# Side-chain changes at a minibinder's interface with RuvA

## The starting interface

The target was RuvA, a subunit of the Holliday junction branch migration complex, from Eubacteriales.

Target sequence: MFEYMIGQVVDKKKDYIVLLVNNIAYKVFTSKETMESDIYDGEVKIYMNLVVREDDMSLYGFANRYELDFFSLITTVNGVGPKTAIGILSEQKVIDLQKAIVTNDEKALMKAHGIGKKTAQRIILELKDKVSKGSEFEDIASVVSVGSNLNEAIEALCSLGYNKYEITSIAKGLDETMEVEDLIKELLKRLSK

Starting binder, 88 residues: GEDEEIRLNLLLALALLFIKFKRQLKALLKMGDKEEAMEEARKVYKAYKKSAKKIFKRYGQDDEELLEFAIEKLKELYKKFQKAVRSR

Co-folded model of the target and the binder:
């Protein structure tokens, strides 16, 4: 719908900015990082996501493309709505959230209001592959260097064509301190039943 | 039965192959010399293709679709590595 808007920020509220574009003042919900950035010197470019619900139409926007991309990605997860996603982005930087997803750090994700253990697990399950794919072989991949043995086992089985949702469901209760070989053996045994 | 155990061992061996390959490619990304990293990755890629074929031969599986799938996945990882090195 909208990729971005170029305009002037004419007002700031608690969780949204007012962006003036061609004599139209848009209410744009955004993260704390965008609210605190130096975007108020003249015209600025704000990357947009229009969220339409049955009885609501809300515009979400970010000064940085990586925040928009992560917002769009995380809102695809069941249990993560746009307001919850803003809360997540306001608690931690995108890079730290990506690290939490890659390292199975459920507690880091649960810092955001409305994120319980089940939702944190779903975020990790659904987004790890997508987050890893984008930075897997880049220089910043050295910053996100540690995945759990369980995640390595799951990713390897996904590379063999197994369904990620099925593997994650079967992996519930596994001892994550096991060696990756033993985790793969156990997962394969559970998948053969 | 025995056929099920052979298939589980095949799948385990392939999963470990992907993990080892990915780990070696990640280590090669730390090399400063782009041309050396690319050449070493080519050698590693060729070796891992041969290993995948040996795994299938060793376990006597007649699952050509799985072999083709495994070879294609190795190729995808190798191409992503090449992109990552070139964009440095």
């Amino acid at each position: 719908m909208f990729e971005y808007m170029i305009g002037q920020v004419v007002d700031k509220k608690k969780d949204y900015i007012v962006l003036l574009v061609n004599n139209i003042a848009y209410k744009v919900f955004t993260s704390k990082e965008t609210m605190e950035s130096d975007i108020y010197d003249g015209e600025v470019k704000i990357y947009m996501n229009l969220v339409v619900r049955e009885d609501d139409m809300s515009l979400y926007g970010f000064a940085n493309r990586y925040e928009l991309d992560f917002f769009s990605l995380i809102t695809t997860v069941n249990g993560v709505g746009p307001k919850t996603a803003i809360g997540i982005l306001s608690e931690q930087k995108v890079i730290d959230l990506q690290k939490a997803i890659v390292t199975n750090d459920e507690k880091a994700l649960m810092k955001a209001h409305g994120i319980g253990k089940k939702t944190a697990q779903r975020i990790i399950l659904e987004l790890k592959d997508k987050v890893s794919k984008g930075s897997e072989f880049e220089d910043i991949a050295s910053v996100v260097s540690v995945g759990s043995n369980l995640n390595e086992a799951i990713e390897a089985l996904c590379s063999l064509g197994y369904n990620k949702y099925e593997i994650t469901s079967i992996a519930k209760g596994l001892d994550e301190t096991m060696e990756v070989e033993d985790l793969i053996k156990e997962l394969l045994k559970r998948l053969s039943k | 039965g025995e056929d099920e155990e052979i298939r589980l061992n095949l799948l385990l061996a392939l999963a470990l192959l992907f993990i080892k390959f990915k780990r070696q490619l990640k280590a090669l990304l730390k090399m400063g010399d782009k041309e050396e990293a690319m050449e070493e990755a080519r050698k590693v890629y060729k070796a891992y293709k041969k290993s995948a074929k040996k795994i299938f031969k060793r376990y006597g599986q007649d699952d050509e679709e799985l072999l083709e799938f495994a070879i294609e996945k190795l190729k995808e990882l190798y191409k992503k590595f090449q992109k990552a090195v070139r964009s440095r």

All structures and outcomes described here were computed, and no affinity was measured.

Helix 1 of the binder laid Leu8, Leu11, Leu12, Leu14, Ala15, Leu16, Phe18 and Ile19 against a helical surface that included target Leu160, Ile184 and Leu188. Binder Lys22 and Arg23 formed salt bridges with target Glu155 and Glu152, respectively. Helix 3 lay beside target Ser159 to Gly161, and both helices reached target Phe137. Each candidate was compared with the template, the best design up to that point.

## The flanks of helices 1 and 3

The first candidate changed Leu12 to Glu and Leu29 to Tyr. Leu12 had rested on target Glu181, Ile184 and Lys185, and Leu29 on target Phe137. Carrying these mutations, the binder was predicted to bind like the template, which was kept. Glu12 left target Glu181 but formed a salt bridge with Lys185, while Tyr29 added target Glu138. The new charge pair may have offset lost nonpolar packing.

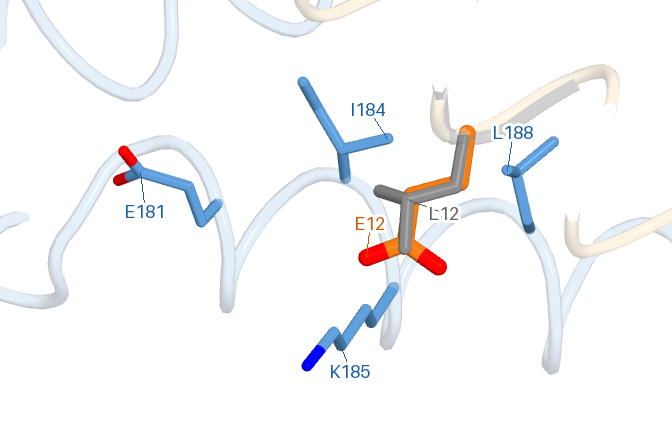
Leu12 to Glu near target Glu181, Ile184, Lys185 and Leu188, with the old side chain gray, the new one orange and the target blue. Here and below, any dashes link polar atoms that lie close in one sampled model; the text counts only contacts that most of the models share.

Leu66 to Tyr was paired with Lys83 to Phe. Leu66 had only grazed target Leu160, and Lys83 had no lasting partner. In the model, the pair appeared to enhance binding, and this candidate became the template. Binder Tyr66 hydrogen-bonded to the backbone of target Leu160, Phe83 made no stable contact, and Leu29 left target Phe137. The hydroxyl, which leucine lacks, offered a plausible explanation, although neither mutation was tested alone.

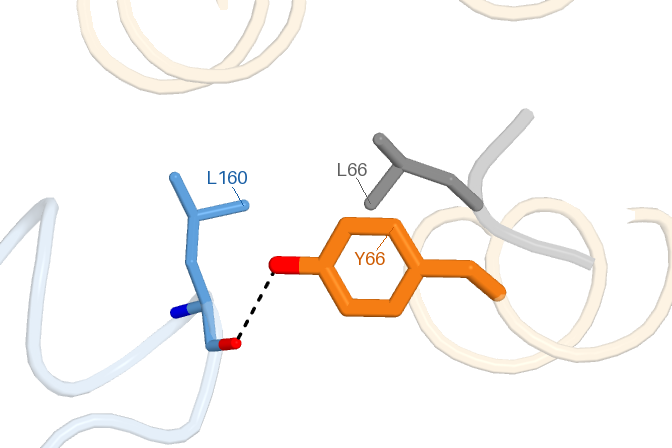
Leu66 to Tyr beside target Leu160.

Leu25 to Ile and Lys73 to Leu altered one residue that now lacked a steady contact and another that brushed target Ser159. The binder bearing them underperformed the template by a wide margin in the prediction. Leu73 packed against target Ser159 and Ile25 remained unengaged, but the binder shifted, separating Phe18 from target Ser159 and Phe69 from target Gly161. The added packing may have come at the expense of these aromatic contacts.

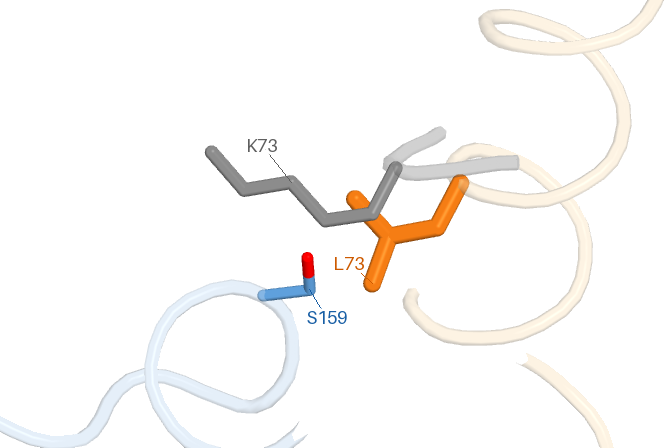
Lys73 to Leu beside target Ser159.

## The nonpolar face and its charged border

Ala15 to Phe and Lys80 to Pro replaced residues that touched target Ile184 and Phe137, respectively. With these introduced, predicted affinity fell sharply. No reliable binding pose emerged, so new contacts could not be assigned. A phenyl ring probably overfilled the space occupied by alanine's methyl group, and proline could have disrupted helix 3; either might have sufficed.

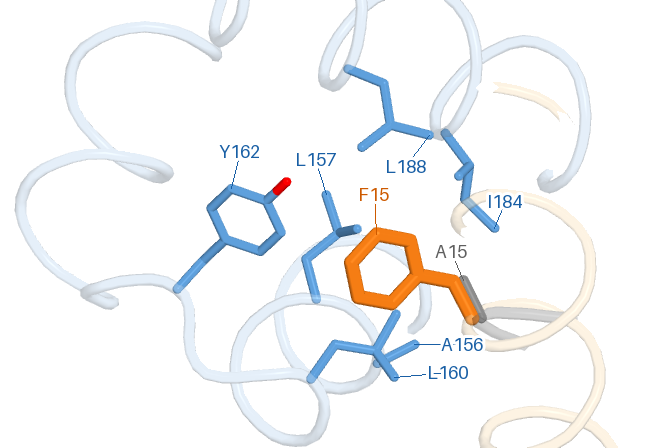
Ala15 to Phe, laid onto the earlier pose, among target Ala156, Leu157, Leu160, Tyr162, Ile184 and Leu188.

Lys22 to Val came with Ala84 to Gly. Lys22 had paired with target Glu155, whereas Ala84 had no regular contact. The variant's modeled grip neither tightened nor loosened appreciably, and the template stayed. Neither new residue engaged the target, suggesting that this salt bridge contributed little, as is common for charge pairs exposed to water.

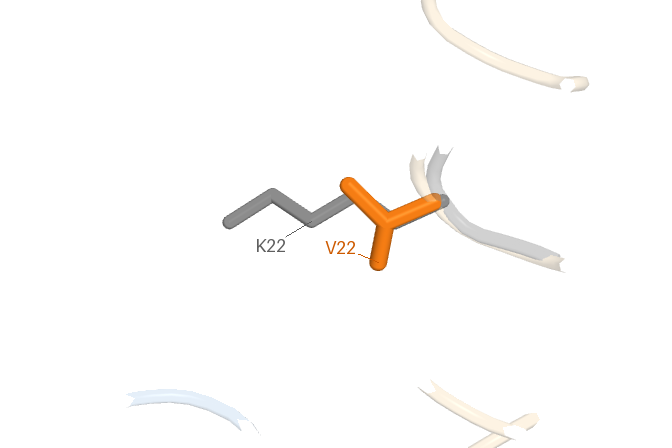
Lys22 to Val, with the old binder laid onto the new pose and no target residue near enough to draw.

The next candidate changed Leu16 to Lys and Phe18 to Ser. Leu16 had covered target Glu181 and Ile184, and Phe18 target Ser159 and Leu160. Carrying both, the binder was expected to bind worse than the template. In a shifted pose, Lys16 formed a salt bridge with target Glu181 and Ser18 a hydrogen bond with target Ser159, but they no longer reached Ile184 and Leu160. The polar bonds, even with added packing by binder Leu11 and Lys73, apparently did not repay that loss.

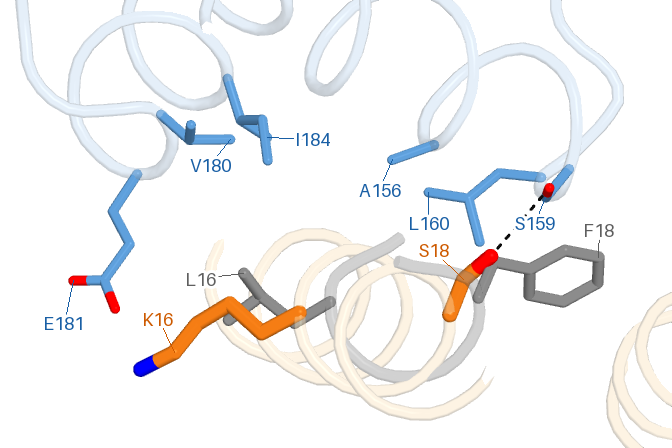
Leu16 to Lys and Phe18 to Ser near target Ser159, Leu160, Glu181 and Ile184.

Arg23 to Gln and Lys26 to Tyr replaced the salt-bridge partner of target Glu152 and a lysine that had no steady contact in this template. As modeled, they appeared to impair binding. The pose moved, with Gln23 hydrogen-bonding to target Glu152 and Tyr26 resting on target Val144. A neutral amide may have held the glutamate less firmly than arginine did.

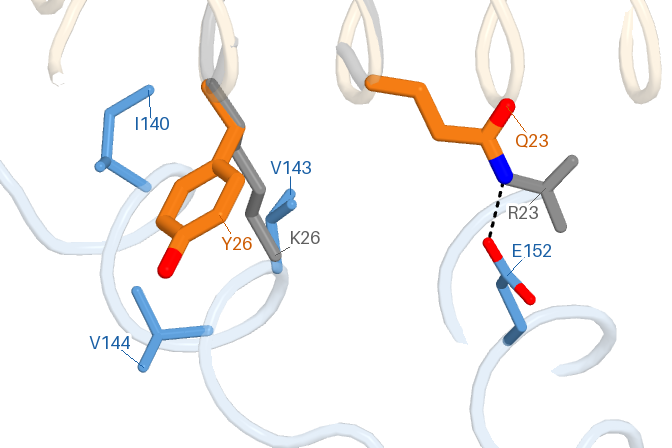
Arg23 to Gln and Lys26 to Tyr near target Ile140, Val143, Val144 and Glu152, with the old binder laid onto the new pose.

## Helix 3 and the middle of helix 1

Phe69 to Asn was combined with Leu77 to Trp. Phe69 had lain on target Leu160 and Gly161, and Leu77 on target Phe137. The binder bearing these was predicted to perform like the template and did not replace it. Asn69 lost contact and Trp77 met target Ser159. As the binder resettled, Leu8 left target Leu188, but Leu11, Ile19 and Arg23 reached target Tyr162, Ile184 and Asn149, respectively. Gains and losses may have balanced.

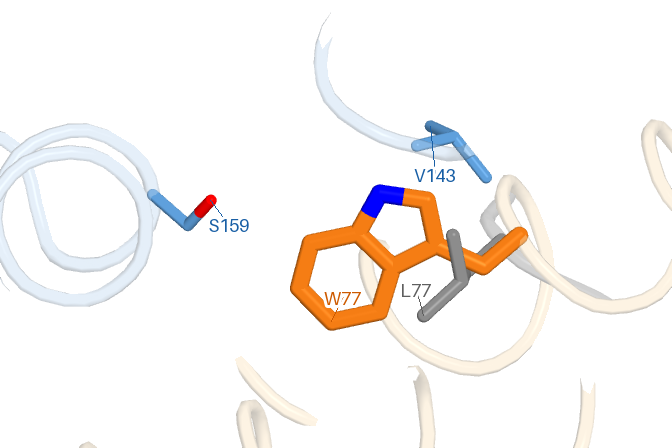
Leu77 to Trp near target Val143 and Ser159, with the old binder laid onto the new pose.

Leu16 to Phe, Phe18 to Leu and Lys22 to His followed. The original residues had touched target Glu181 and Ile184, Ser159 and Leu160, and Glu155, respectively. With all three introduced, computed affinity fell. Phe16 traded target Ile184 for Val180, Leu18 retained only target Leu160, and His22 lay against target Glu136 and Phe137. Binder Tyr66 lost its hydrogen bond, although Leu11 and Arg23 gained contacts. Side-chain shape therefore seemed to matter as well as hydrophobicity.

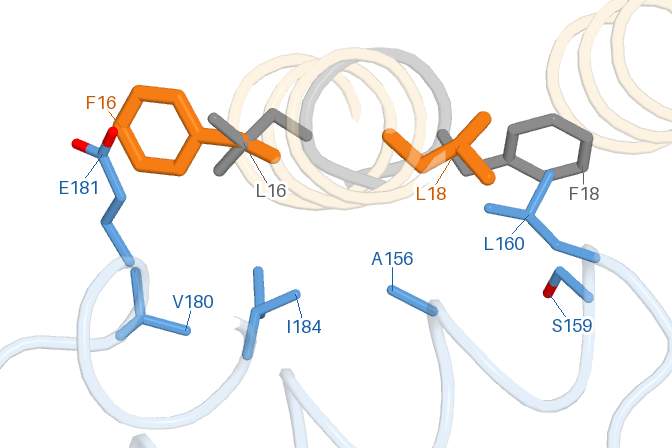
Leu16 to Phe and Phe18 to Leu near target Ser159, Leu160, Val180, Glu181 and Ile184.

Lys22 to His, Arg23 to Ala and Leu25 to Met changed the partners of target Glu155 and Glu152, along with an unengaged leucine. This variant's predicted grip loosened. None of the new residues held the target, the pose shifted, and Leu16 slipped off target Ile184. Because losing Lys22 had been tolerated earlier, the missing arginine was the likelier cause.

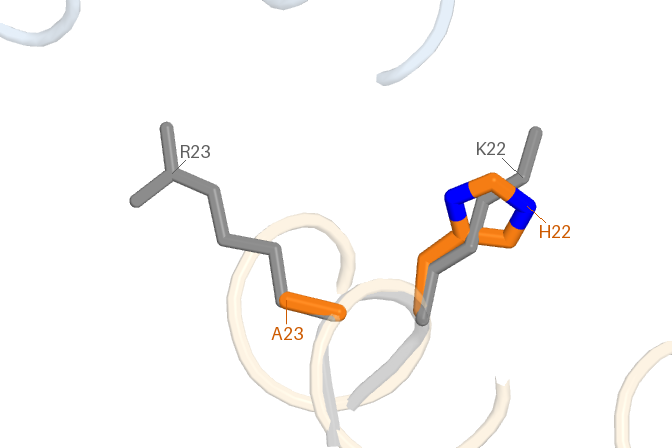
Lys22 to His and Arg23 to Ala, with the old binder laid onto the new pose and no target residue within drawing range.

Arg23 to Ala was also tested with Lys26 to Leu and Phe81 to Ser. Of these three residues, only Arg23 had a stable partner, target Glu152. Carrying this set, the binder was computed to bind worse than the template. It moved, and none of the replacements found a lasting contact. This again suggested a role for Arg23, although removing Phe81 might also have affected the binder's own packing.

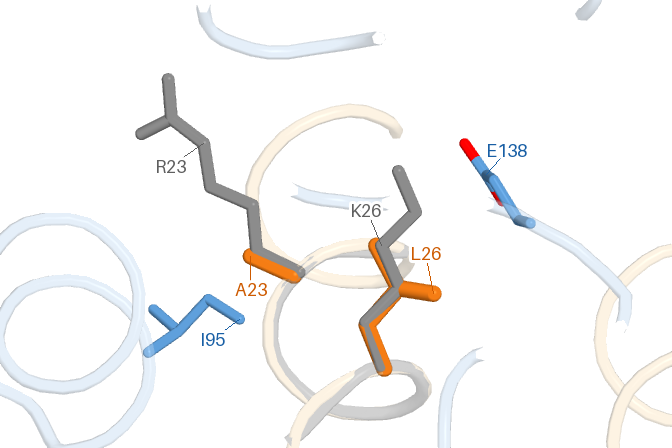
Arg23 to Ala and Lys26 to Leu with target Ile95 and Glu138, the old binder laid onto the new pose.

Phe18 to Ser, Arg23 to Lys and Phe83 to Gly came next. Phe18 had covered target Ser159 and Leu160, Arg23 had paired with target Glu152, and Phe83 had no consistent contact. In the model, the combination appeared to impair binding severely. Lys23 preserved the salt bridge, but Ser18 only skimmed target Ala156 and Ser159, and Gly83 stayed out of contact. Loss of the ring at position 18 was a likely contributor, perhaps compounded by glycine weakening helix 3.

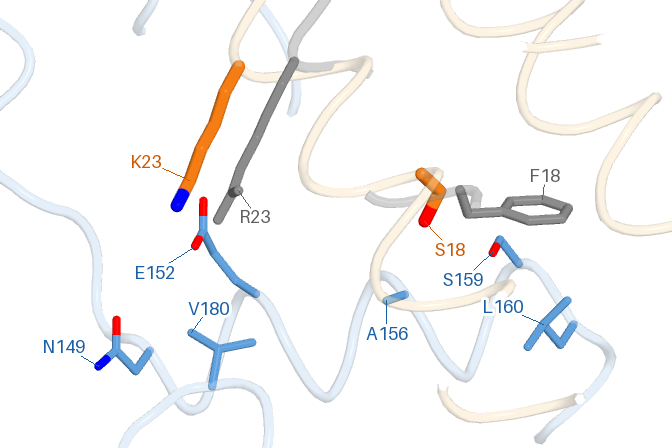
Phe18 to Ser and Arg23 to Lys near target Asn149, Glu152, Ala156, Ser159 and Leu160.

Binder Tyr66 to Ala was paired with Lys73 to Tyr. Tyr66 had bonded to the backbone of target Leu160, and Lys73 had lightly touched target Ser159. The binder bearing this pair was predicted to underperform the template. Ala66 made no stable contact, Tyr73 packed on target Ser159, and Phe69 moved from target Gly161 to Ser159. The result was consistent with a useful hydrogen bond at position 66, though the change at 73 could also have contributed.

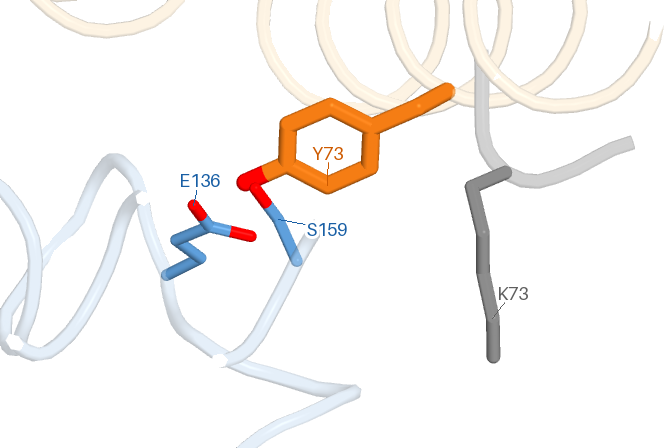
Lys73 to Tyr near target Glu136 and Ser159.

## The ends of the binding face

Leu8 to Phe, Ile19 to Val and Lys80 to Leu were made together. Leu8 had touched target Leu188, Ile19 target Glu152 and Ala156, and Lys80 target Phe137. With these introduced, predicted affinity rose, and the candidate became the template. In an altered pose, Phe8 spanned target Lys185, Leu188 and Lys189, and Val19 touched target Glu152 and Val180. Leu80 settled against the target's Tyr66, Asp139, Ile140 and Val143, while Phe18 gained target Ala156 and Arg23 bonded to target Asn149. Broader nonpolar packing at both ends probably helped, but the contributions could not be separated.

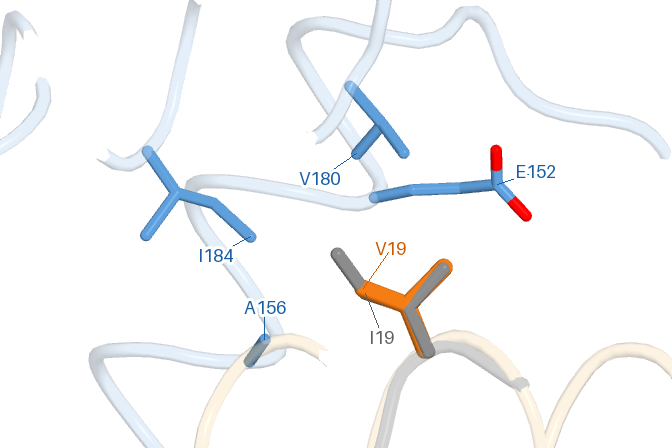
Ile19 to Val near target Glu152, Ala156, Val180 and Ile184, with the old binder laid onto the new pose.

Lys26 to Gln was combined with Leu29 to Tyr. In the new template, Lys26 touched target Val143 and bonded to the backbone of Ser145, while Leu29 lay on target Val143 and Val144. The variant's modeled grip tightened, and both mutations were retained. Gln26 hydrogen-bonded to the backbones of target Ser142 and Ser145 and packed along Val143 to Ser145; Tyr29 kept target Val144. Elsewhere, Leu11 gained target Leu160 and Phe83 exchanged target Glu33 for Ile140, while Arg23 lost its bond to target Asn149 and binder Glu72 its salt bridge to target Lys45. An amide can both donate and accept hydrogen bonds, which may have suited this stretch of backbone.

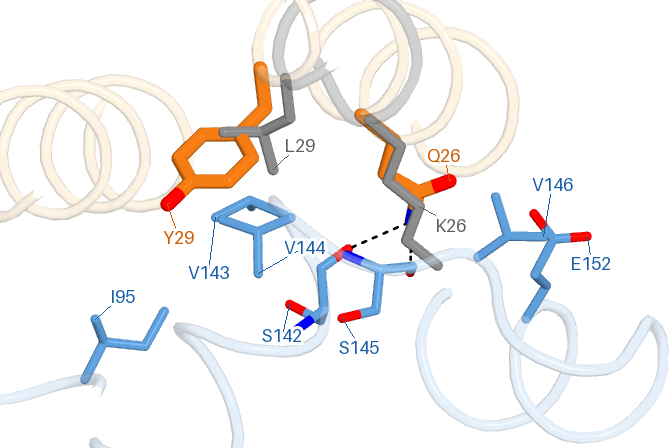
Lys26 to Gln and Leu29 to Tyr near target Ser142, Val143, Val144, Ser145 and Val146.

## The resulting interface

That candidate was the best overall, with a confidently modeled interface and much stronger predicted binding than the starting design.

Final binder: GEDEEIRFNLLLALALLFVKFKRQLQALYKMGDKEEAMEEARKVYKAYKKSAKKIFKRYGQDDEEYLEFAIEKLKELYKLFQFAVRSR

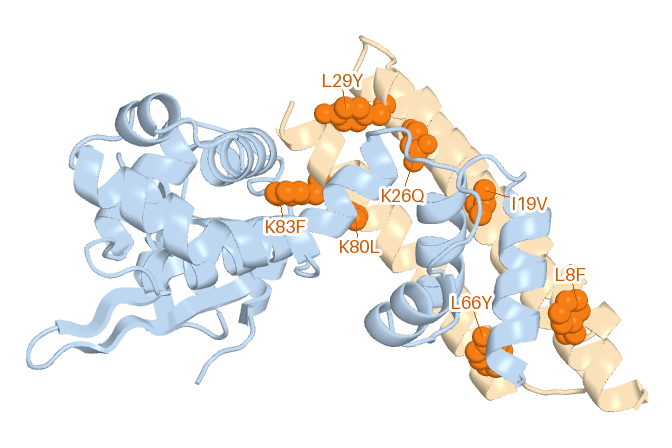
The final complex, with the target pale blue, the binder pale orange and side chains that differ from the start shown as orange spheres.

The predictions favored a nonpolar helix 1 face over target Leu160, Ile184 and Leu188, with Phe8, leucines at 11, 14 and 16, a small residue at 15, Phe18 and Val19. A second patch placed binder Leu77, Leu80 and Phe83 around target Ile140 and Val143. The favored polar contacts were Arg23 to target Glu152 and bonds from binder Gln26 and Tyr66 to the target backbone. Positions 12, 22 and 69 appeared more tolerant.

Because mutations came in groups, these preferences remained inferences. The predictions argued against bulk at 15, proline or glycine at 80 and 83, respectively, and replacing Leu16, Phe18, Arg23 or Lys73, especially where a new polar bond cost nonpolar packing.